Biochemist: The target is UDP-N-acetyl-D-glucosamine 6-dehydrogenase from Candidatus Venteria ishoeyi, possibly just one domain of it: MVGGHCIGVDPYYLIDKAQRVGYVADLLGAGRLINESMGDFIAHRAIDQLVRSGCIISESRITILGLSFKENVPDLRNTRVVDIIQALQQQGVTVQIHDPHVDTEEARIEHQLELCAETALKPADCVILAVTHQFYLEKGWDWILQLLDKQRGVVMDVKGALPREEKPDSILLWRL

The starting design is a 64-residue minibinder: GDEEFLYAIYKLARLVEDKIESIKNHKEITKKYLKLADAFLSGKYNEESTKEAKELIKEVEKIQ

Where does it sit?

Structural biologist: Mostly along a helical, largely hydrophobic stretch of the target that includes Leu27, Leu28, Ile34, Met38 and Phe41. The binder's first two helices flank target Ile34, and helix 1 also reaches target Arg45, Lys159, Trp174 and Leu176. These structures and all the outcomes are computed predictions, plausible but unverified by measurement. Each variant is compared with its parent, the best design so far.

Biochemist: What does Y10I/F40L do?

Structural biologist: It ranks far lower. In the parent, binder Tyr10 on helix 1 lies against target Ile34, Met38, Phe41 and Leu176 and hydrogen-bonds to Ser37, while binder Phe40 on helix 2 touches target Ile34. The variant cannot be placed reliably, perhaps because the smaller side chains leave too much space unfilled.

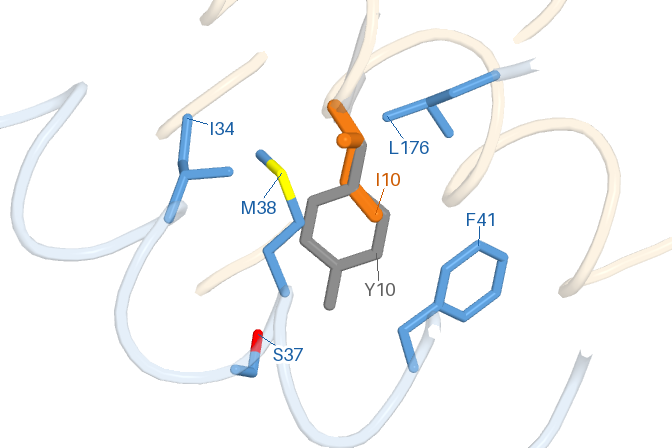
Y10I, with the old side chain gray, the new one orange, and target Ile34, Ser37, Met38, Phe41 and Leu176 blue, in the parent's pose. In every panel, a dashed line is a polar contact in that particular model; the discussion ignores those that don't recur across predictions.

Biochemist: And Y10A/F40Y, at the same positions?

Structural biologist: A large predicted loss. Binder Ala10 retains only target Met38. The new Tyr40 takes over the hydrogen bond to target Ser37, but the binder shifts and its Tyr7 leaves target Phe41, Arg45 and Trp174. Replacing that bond apparently cannot make up for the lost packing.

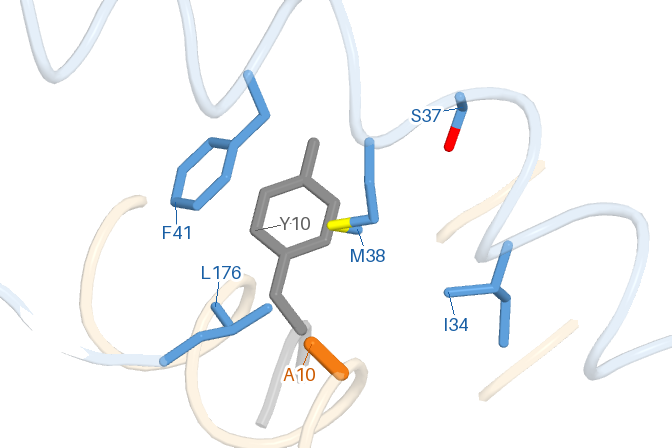
Y10A beside target Ile34, Ser37, Met38, Phe41 and Leu176.

Biochemist: How does Y10T/R14D fare?

Structural biologist: It ranks worse. Binder Thr10 only grazes target Asn35 and Met38, and Asp14, a helical turn along, loses the arginine's contact with target Lys159. Binder Glu17 gains a salt bridge to target Arg80, but binder Tyr7 again loses its original partners.

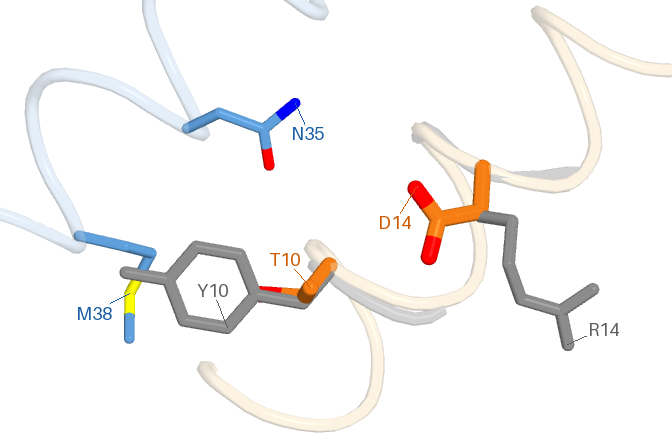
Y10T/R14D near target Asn35 and Met38.

Biochemist: What about Y10E/K27A?

Structural biologist: It is inferior by the score. Binder Ala27 on helix 2 still touches target Tyr23, as the lysine does, whereas binder Glu10 keeps only target Met38 and the pose moves. A carboxylate is probably a poor substitute for a ring on this greasy surface.

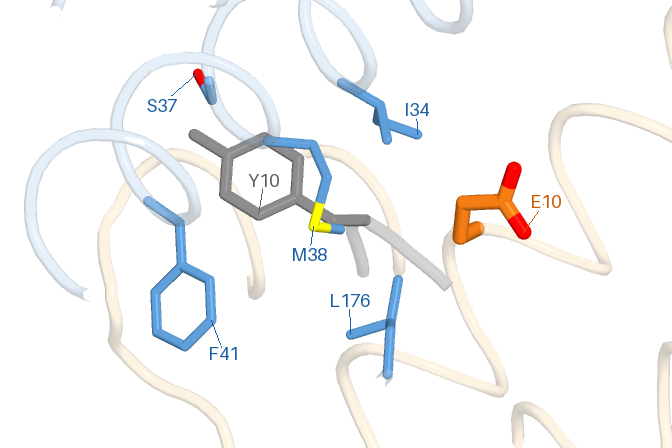
Y10E among target Ile34, Ser37, Met38, Phe41 and Leu176.

Biochemist: And Y7M/Y10R?

Structural biologist: That is predicted to be damaging. In a shifted pose, binder Met7 touches target Leu176 in place of Phe41, Arg45 and Trp174. Binder Arg10 merely brushes target Met38, Val158, Lys159 and Leu176, suggesting that length alone does not replace aromatic packing.

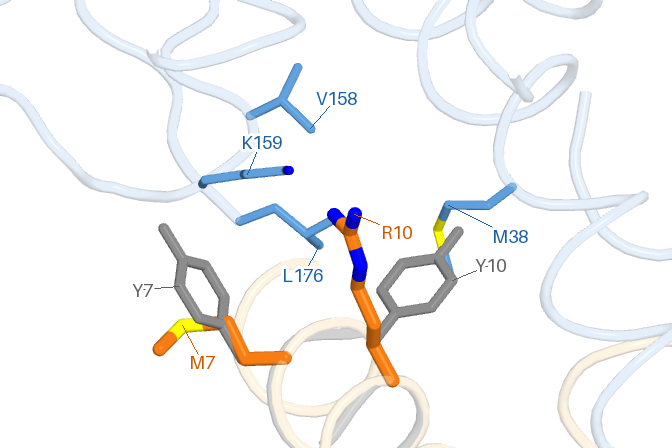
Y7M/Y10R with target Met38, Val158, Lys159 and Leu176.

Biochemist: What happens with I9D/A13D?

Structural biologist: It ranks far worse, with no dependable placement. Binder Ile9 and Ala13 share a face of helix 1, and both rest on target Ile34 in the parent. Burying negative charges against that hydrocarbon side chain would probably strip away their water without compensation.

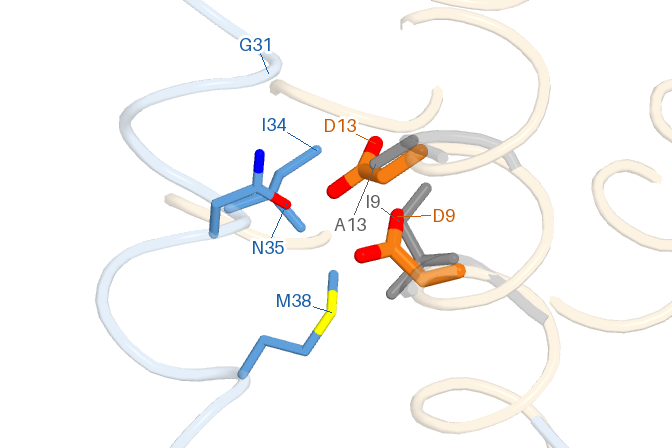
I9D/A13D on the parent's pose, near target Gly31, Ile34, Asn35 and Met38.

Biochemist: How about Y10M/E17L?

Structural biologist: The predicted loss is large. The binder gives up Tyr10's ring and hydroxyl, plus the charge of Glu17, which skims target Asn35 in the parent. No trustworthy pose emerges, so contacts cannot tell us which change matters more.

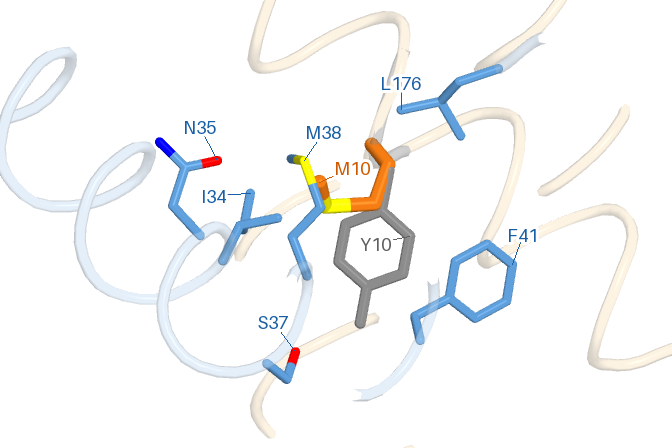
Y10M on the parent's pose, with target Ile34, Ser37, Met38, Phe41 and Leu176.

Biochemist: What comes of A13Q/A37M?

Structural biologist: It is predicted to be severely damaging. In the parent, binder Ala13 meets target Ile34, and binder Ala37 on helix 2 just reaches target Ala30 and Ile34. Longer side chains may crowd this close approach, though the variant's position is too uncertain to show it.

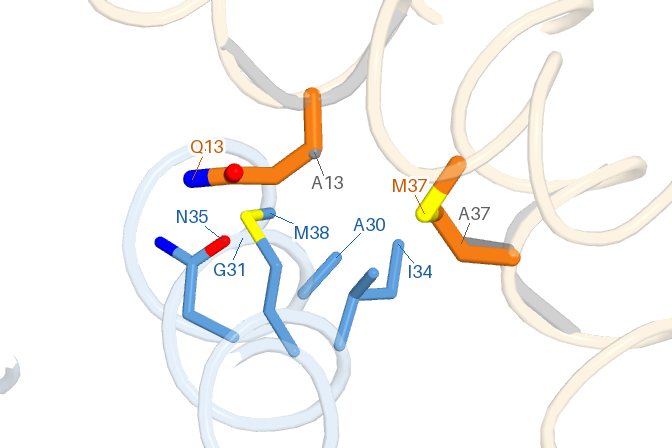
A13Q/A37M on the parent's pose, around target Ala30, Gly31, Ile34, Asn35 and Met38.

Biochemist: And D38E/F40Y?

Structural biologist: It ranks much lower. Binder Asp38 has no steady partner, and its replacement only brushes target Pro11 and Leu14. Binder Tyr40 adds target Met38 and a hydrogen bond to Ser37, but the pose shifts and binder Tyr10 loses that serine. The tyrosines may be competing for it.

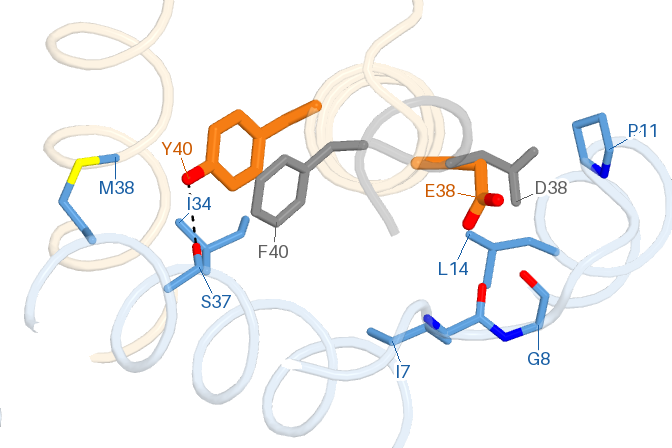
D38E/F40Y with target Pro11, Leu14, Ile34, Ser37 and Met38.

Biochemist: Where does R14K/I20L land?

Structural biologist: It ranks lower than the parent. Binder Leu20, late in helix 1, keeps target Leu27 and Leu28 and adds Val24, but binder Lys14 loses target Lys159. The binder also moves, taking its Lys11 off target Leu176. Even conservative changes can rearrange a modelled interface.

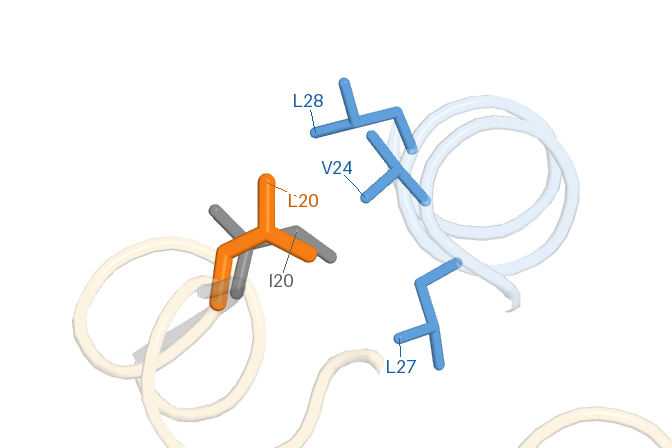
I20L beside target Val24, Leu27 and Leu28.

Biochemist: And R14F/I20V?

Structural biologist: It is predicted to be tolerated, ranking about level, so the parent stays. Binder Phe14 spreads over target Met38, Val158, Lys159 and Leu176, and binder Val20 keeps target Leu27 and Leu28. The added packing may be offset elsewhere: binder Tyr7 leaves target Arg45, and binder Lys27 leaves target Tyr23.

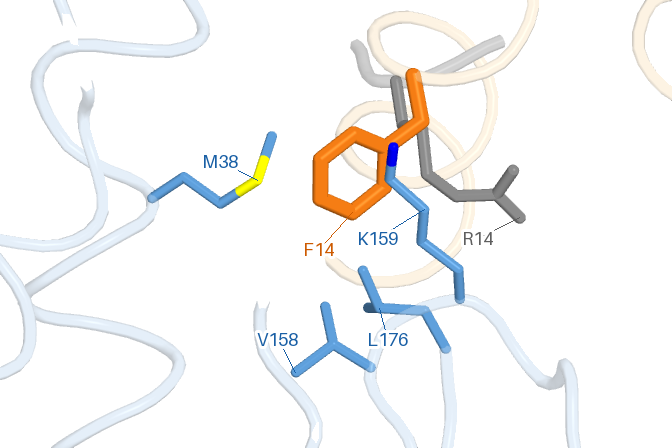
R14F beside target Met38, Val158, Lys159 and Leu176.

Biochemist: What does Y10W/R14Q do?

Structural biologist: It gives a large predicted gain and becomes the parent. Binder Trp10 keeps target Met38, gives up the Ser37 bond and reaches Ile42, Arg80 and Val158, with its own backbone hydrogen-bonding to that arginine. Binder Gln14 trades target Lys159 for Phe69 and Arg80, bonding to the backbone of Phe69. The pose shifts, moving binder Tyr7 onto target Lys159 and Leu176. The broader indole plausibly fills the hydrophobic patch while the amide secures a neighbouring loop, but neither change can be credited alone.

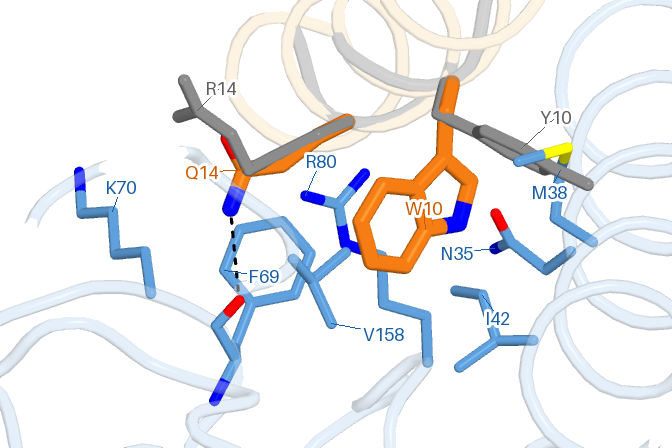
Y10W/R14Q with target Met38, Ile42, Phe69, Arg80 and Val158.

Biochemist: From that parent, what about I9L/Y33E?

Structural biologist: It is far inferior by the score. The parent's Tyr33, on helix 2, covers target Leu27, Ala30 and Ile34 and bonds to the backbone of Gly31, while binder Ile9 also touches target Ile34. The variant has no reliable pose. Swapping that ring for a charge seems the harsher change, though leucine's different branching could contribute.

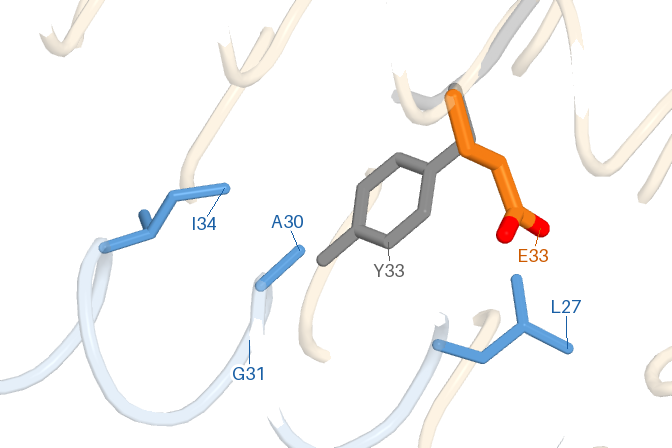
Y33E on the parent's pose, near target Leu27, Ala30, Gly31 and Ile34.

Biochemist: How does K24I/F40M compare?

Structural biologist: It ranks worse. Ile24, in the binder's loop, touches target Val24 as the lysine does. Binder Met40 keeps target Ser37 and Met38 but loses Ile34, and binder Tyr33 loses its bond to target Gly31. A flexible chain may support this region less well than a phenyl ring.

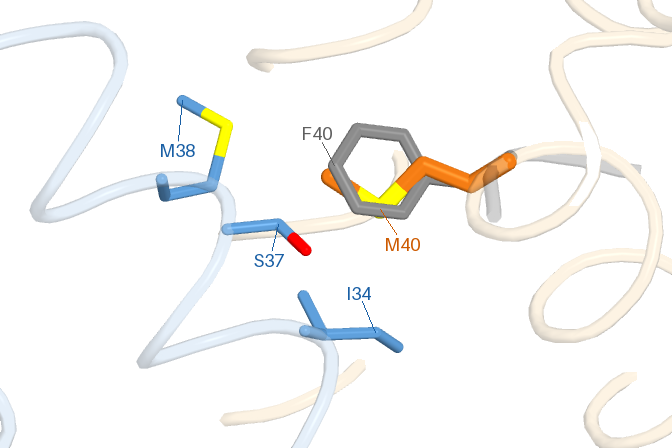
F40M beside target Ile34, Ser37 and Met38.

Biochemist: And A13E/Q14M?

Structural biologist: A large predicted loss. Binder Glu13 keeps target Ile34 and gains a hydrogen bond to Asn35 and a salt bridge to Arg80. However, binder Met14 retains only target Arg80, binder Glu17 and Asp18 also leave target Phe69, and binder Trp10 loses its backbone bond. The new polar contacts apparently do not repay the loosened hold on the loop.

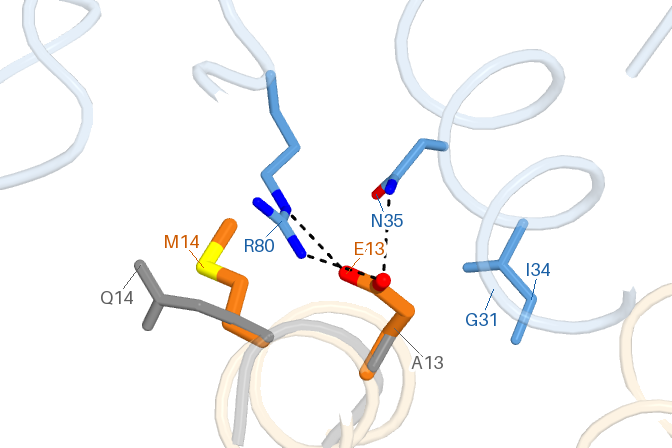
A13E/Q14M with target Gly31, Ile34, Asn35 and Arg80.

Biochemist: What happens with E3Q/Y7A?

Structural biologist: It ranks higher, and both changes carry forward. Near the start of helix 1, binder Gln3 exchanges the glutamate's salt bridge with target Arg45 and contact with Leu176 for a hydrogen bond to the backbone of target Arg175. Binder Ala7 keeps target Leu176 but loses Lys159. Less bulk may let the helix settle against the target's end, although the contacts do not clearly explain the gain.

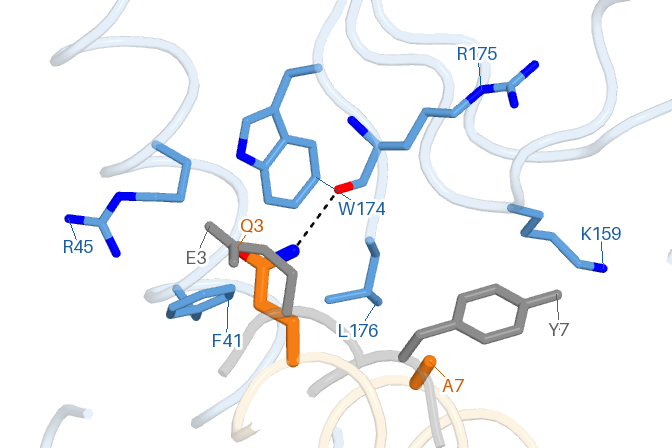
E3Q/Y7A near target Arg45, Lys159, Trp174, Arg175 and Leu176.

Biochemist: How about Q3R/E17V?

Structural biologist: The ranking is essentially unchanged, so neither is kept. Binder Arg3 preserves the bond to target Arg175 and adds Trp174. Binder Val17 still meets target Leu28, Phe69 and Asn78, without the glutamate's hydrogen bond to that asparagine. Either that bond matters little or the changes offset each other.

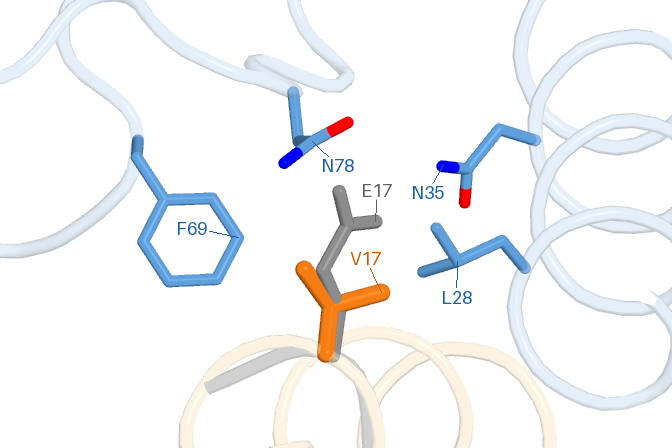
E17V among target Leu28, Asn35, Phe69 and Asn78.

Biochemist: And D18R/T30W?

Structural biologist: It is predicted to be strongly damaging. The parent's Asp18, on helix 1, forms a salt bridge with target Lys70. Binder Arg18 pairs with target Asp75 instead and bonds to Asn78 and the backbone of Arg77, whose like charge is close by. On helix 2, binder Trp30 keeps target Leu27 but swaps Tyr23 for Gly22. The binder shifts, pulling its Glu17 off target Leu28 and Phe69. Repulsion, bulk or both could be responsible.

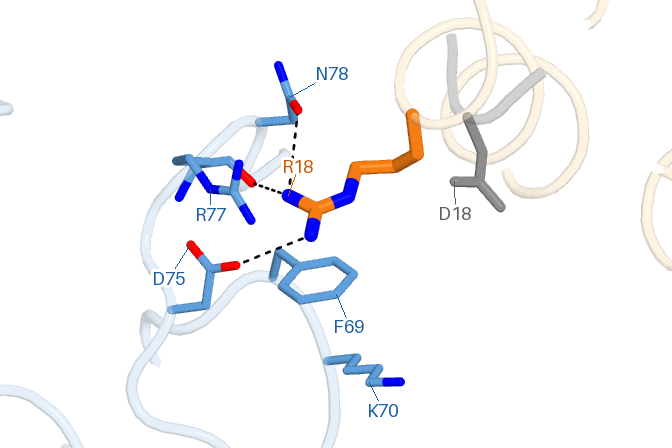
D18R with target Phe69, Lys70, Asp75, Arg77 and Asn78.

Biochemist: What does N25W/K27M do?

Structural biologist: It ranks far lower. In the parent, the binder's loop residue Asn25 skims target Gly22 and Tyr23, and binder Lys27 lies against target Ile15 and Tyr23. Tryptophan might disturb the turn between the helices, but without a credible pose the cause stays open.

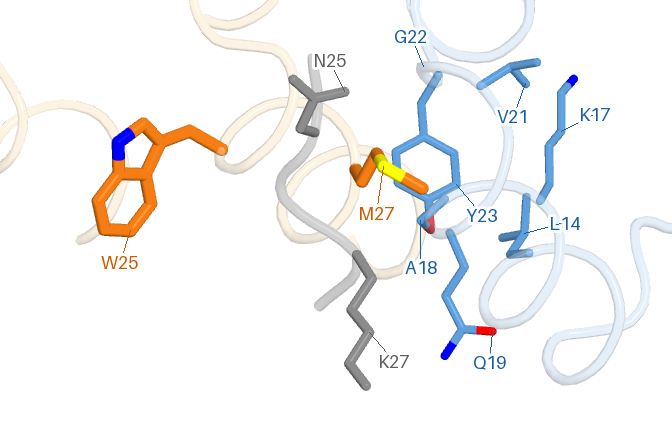
N25W/K27M on the parent's pose, near target Leu14, Ala18, Gly22 and Tyr23.

Biochemist: Which design is best overall?

Structural biologist: The one carrying E3Q/Y7A/Y10W/R14Q, which ranks far higher than the start and has a confidently predicted interface: GDQEFLAAIWKLAQLVEDKIESIKNHKEITKKYLKLADAFLSGKYNEESTKEAKELIKEVEKIQ

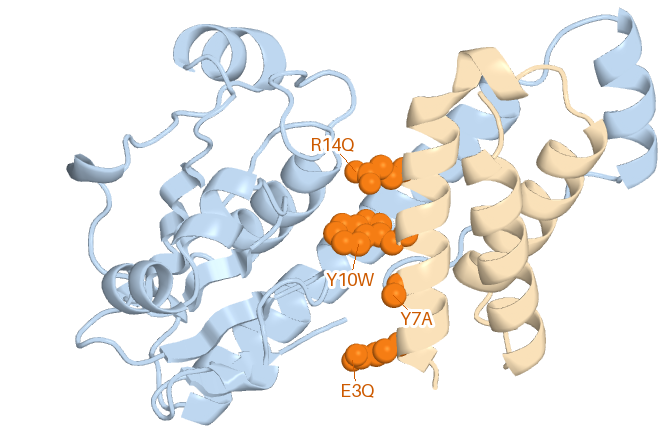
The final complex, with the target pale blue, the binder pale orange and the side chains that differ from the start as orange spheres.

Biochemist: So what does this target want from a binder?

Structural biologist: The predictions favor tryptophan at binder position 10, against target Met38, Ile42 and Val158, together with glutamine at 14, bonding to the backbone of target Phe69. Nearby, binder Asp18 complements target Lys70. Around target Ile34 they favor the binder's hydrophobic Ile9, small Ala13 and Ala37, and aromatic Tyr33 and Phe40. Near the target's end, they favor alanine at binder position 7 paired with a hydrogen-bond donor at 3. Binder positions 17 and 20 appear to need packing against target Leu28, and each accepts valine in the pairing tried.

The changes come in pairs, so warnings about single positions are inferences. Still, the predictions argue against non-aromatic residues at binder position 10, acids at 9, 13 or 33, longer side chains at 13 and 37, and replacing the binder's Phe40. They also disfavor arginine at 18 with tryptophan at 30, and hydrophobic replacements at 25 and 27. An extra hydrogen bond or salt bridge seems a poor trade when the surrounding packing is lost.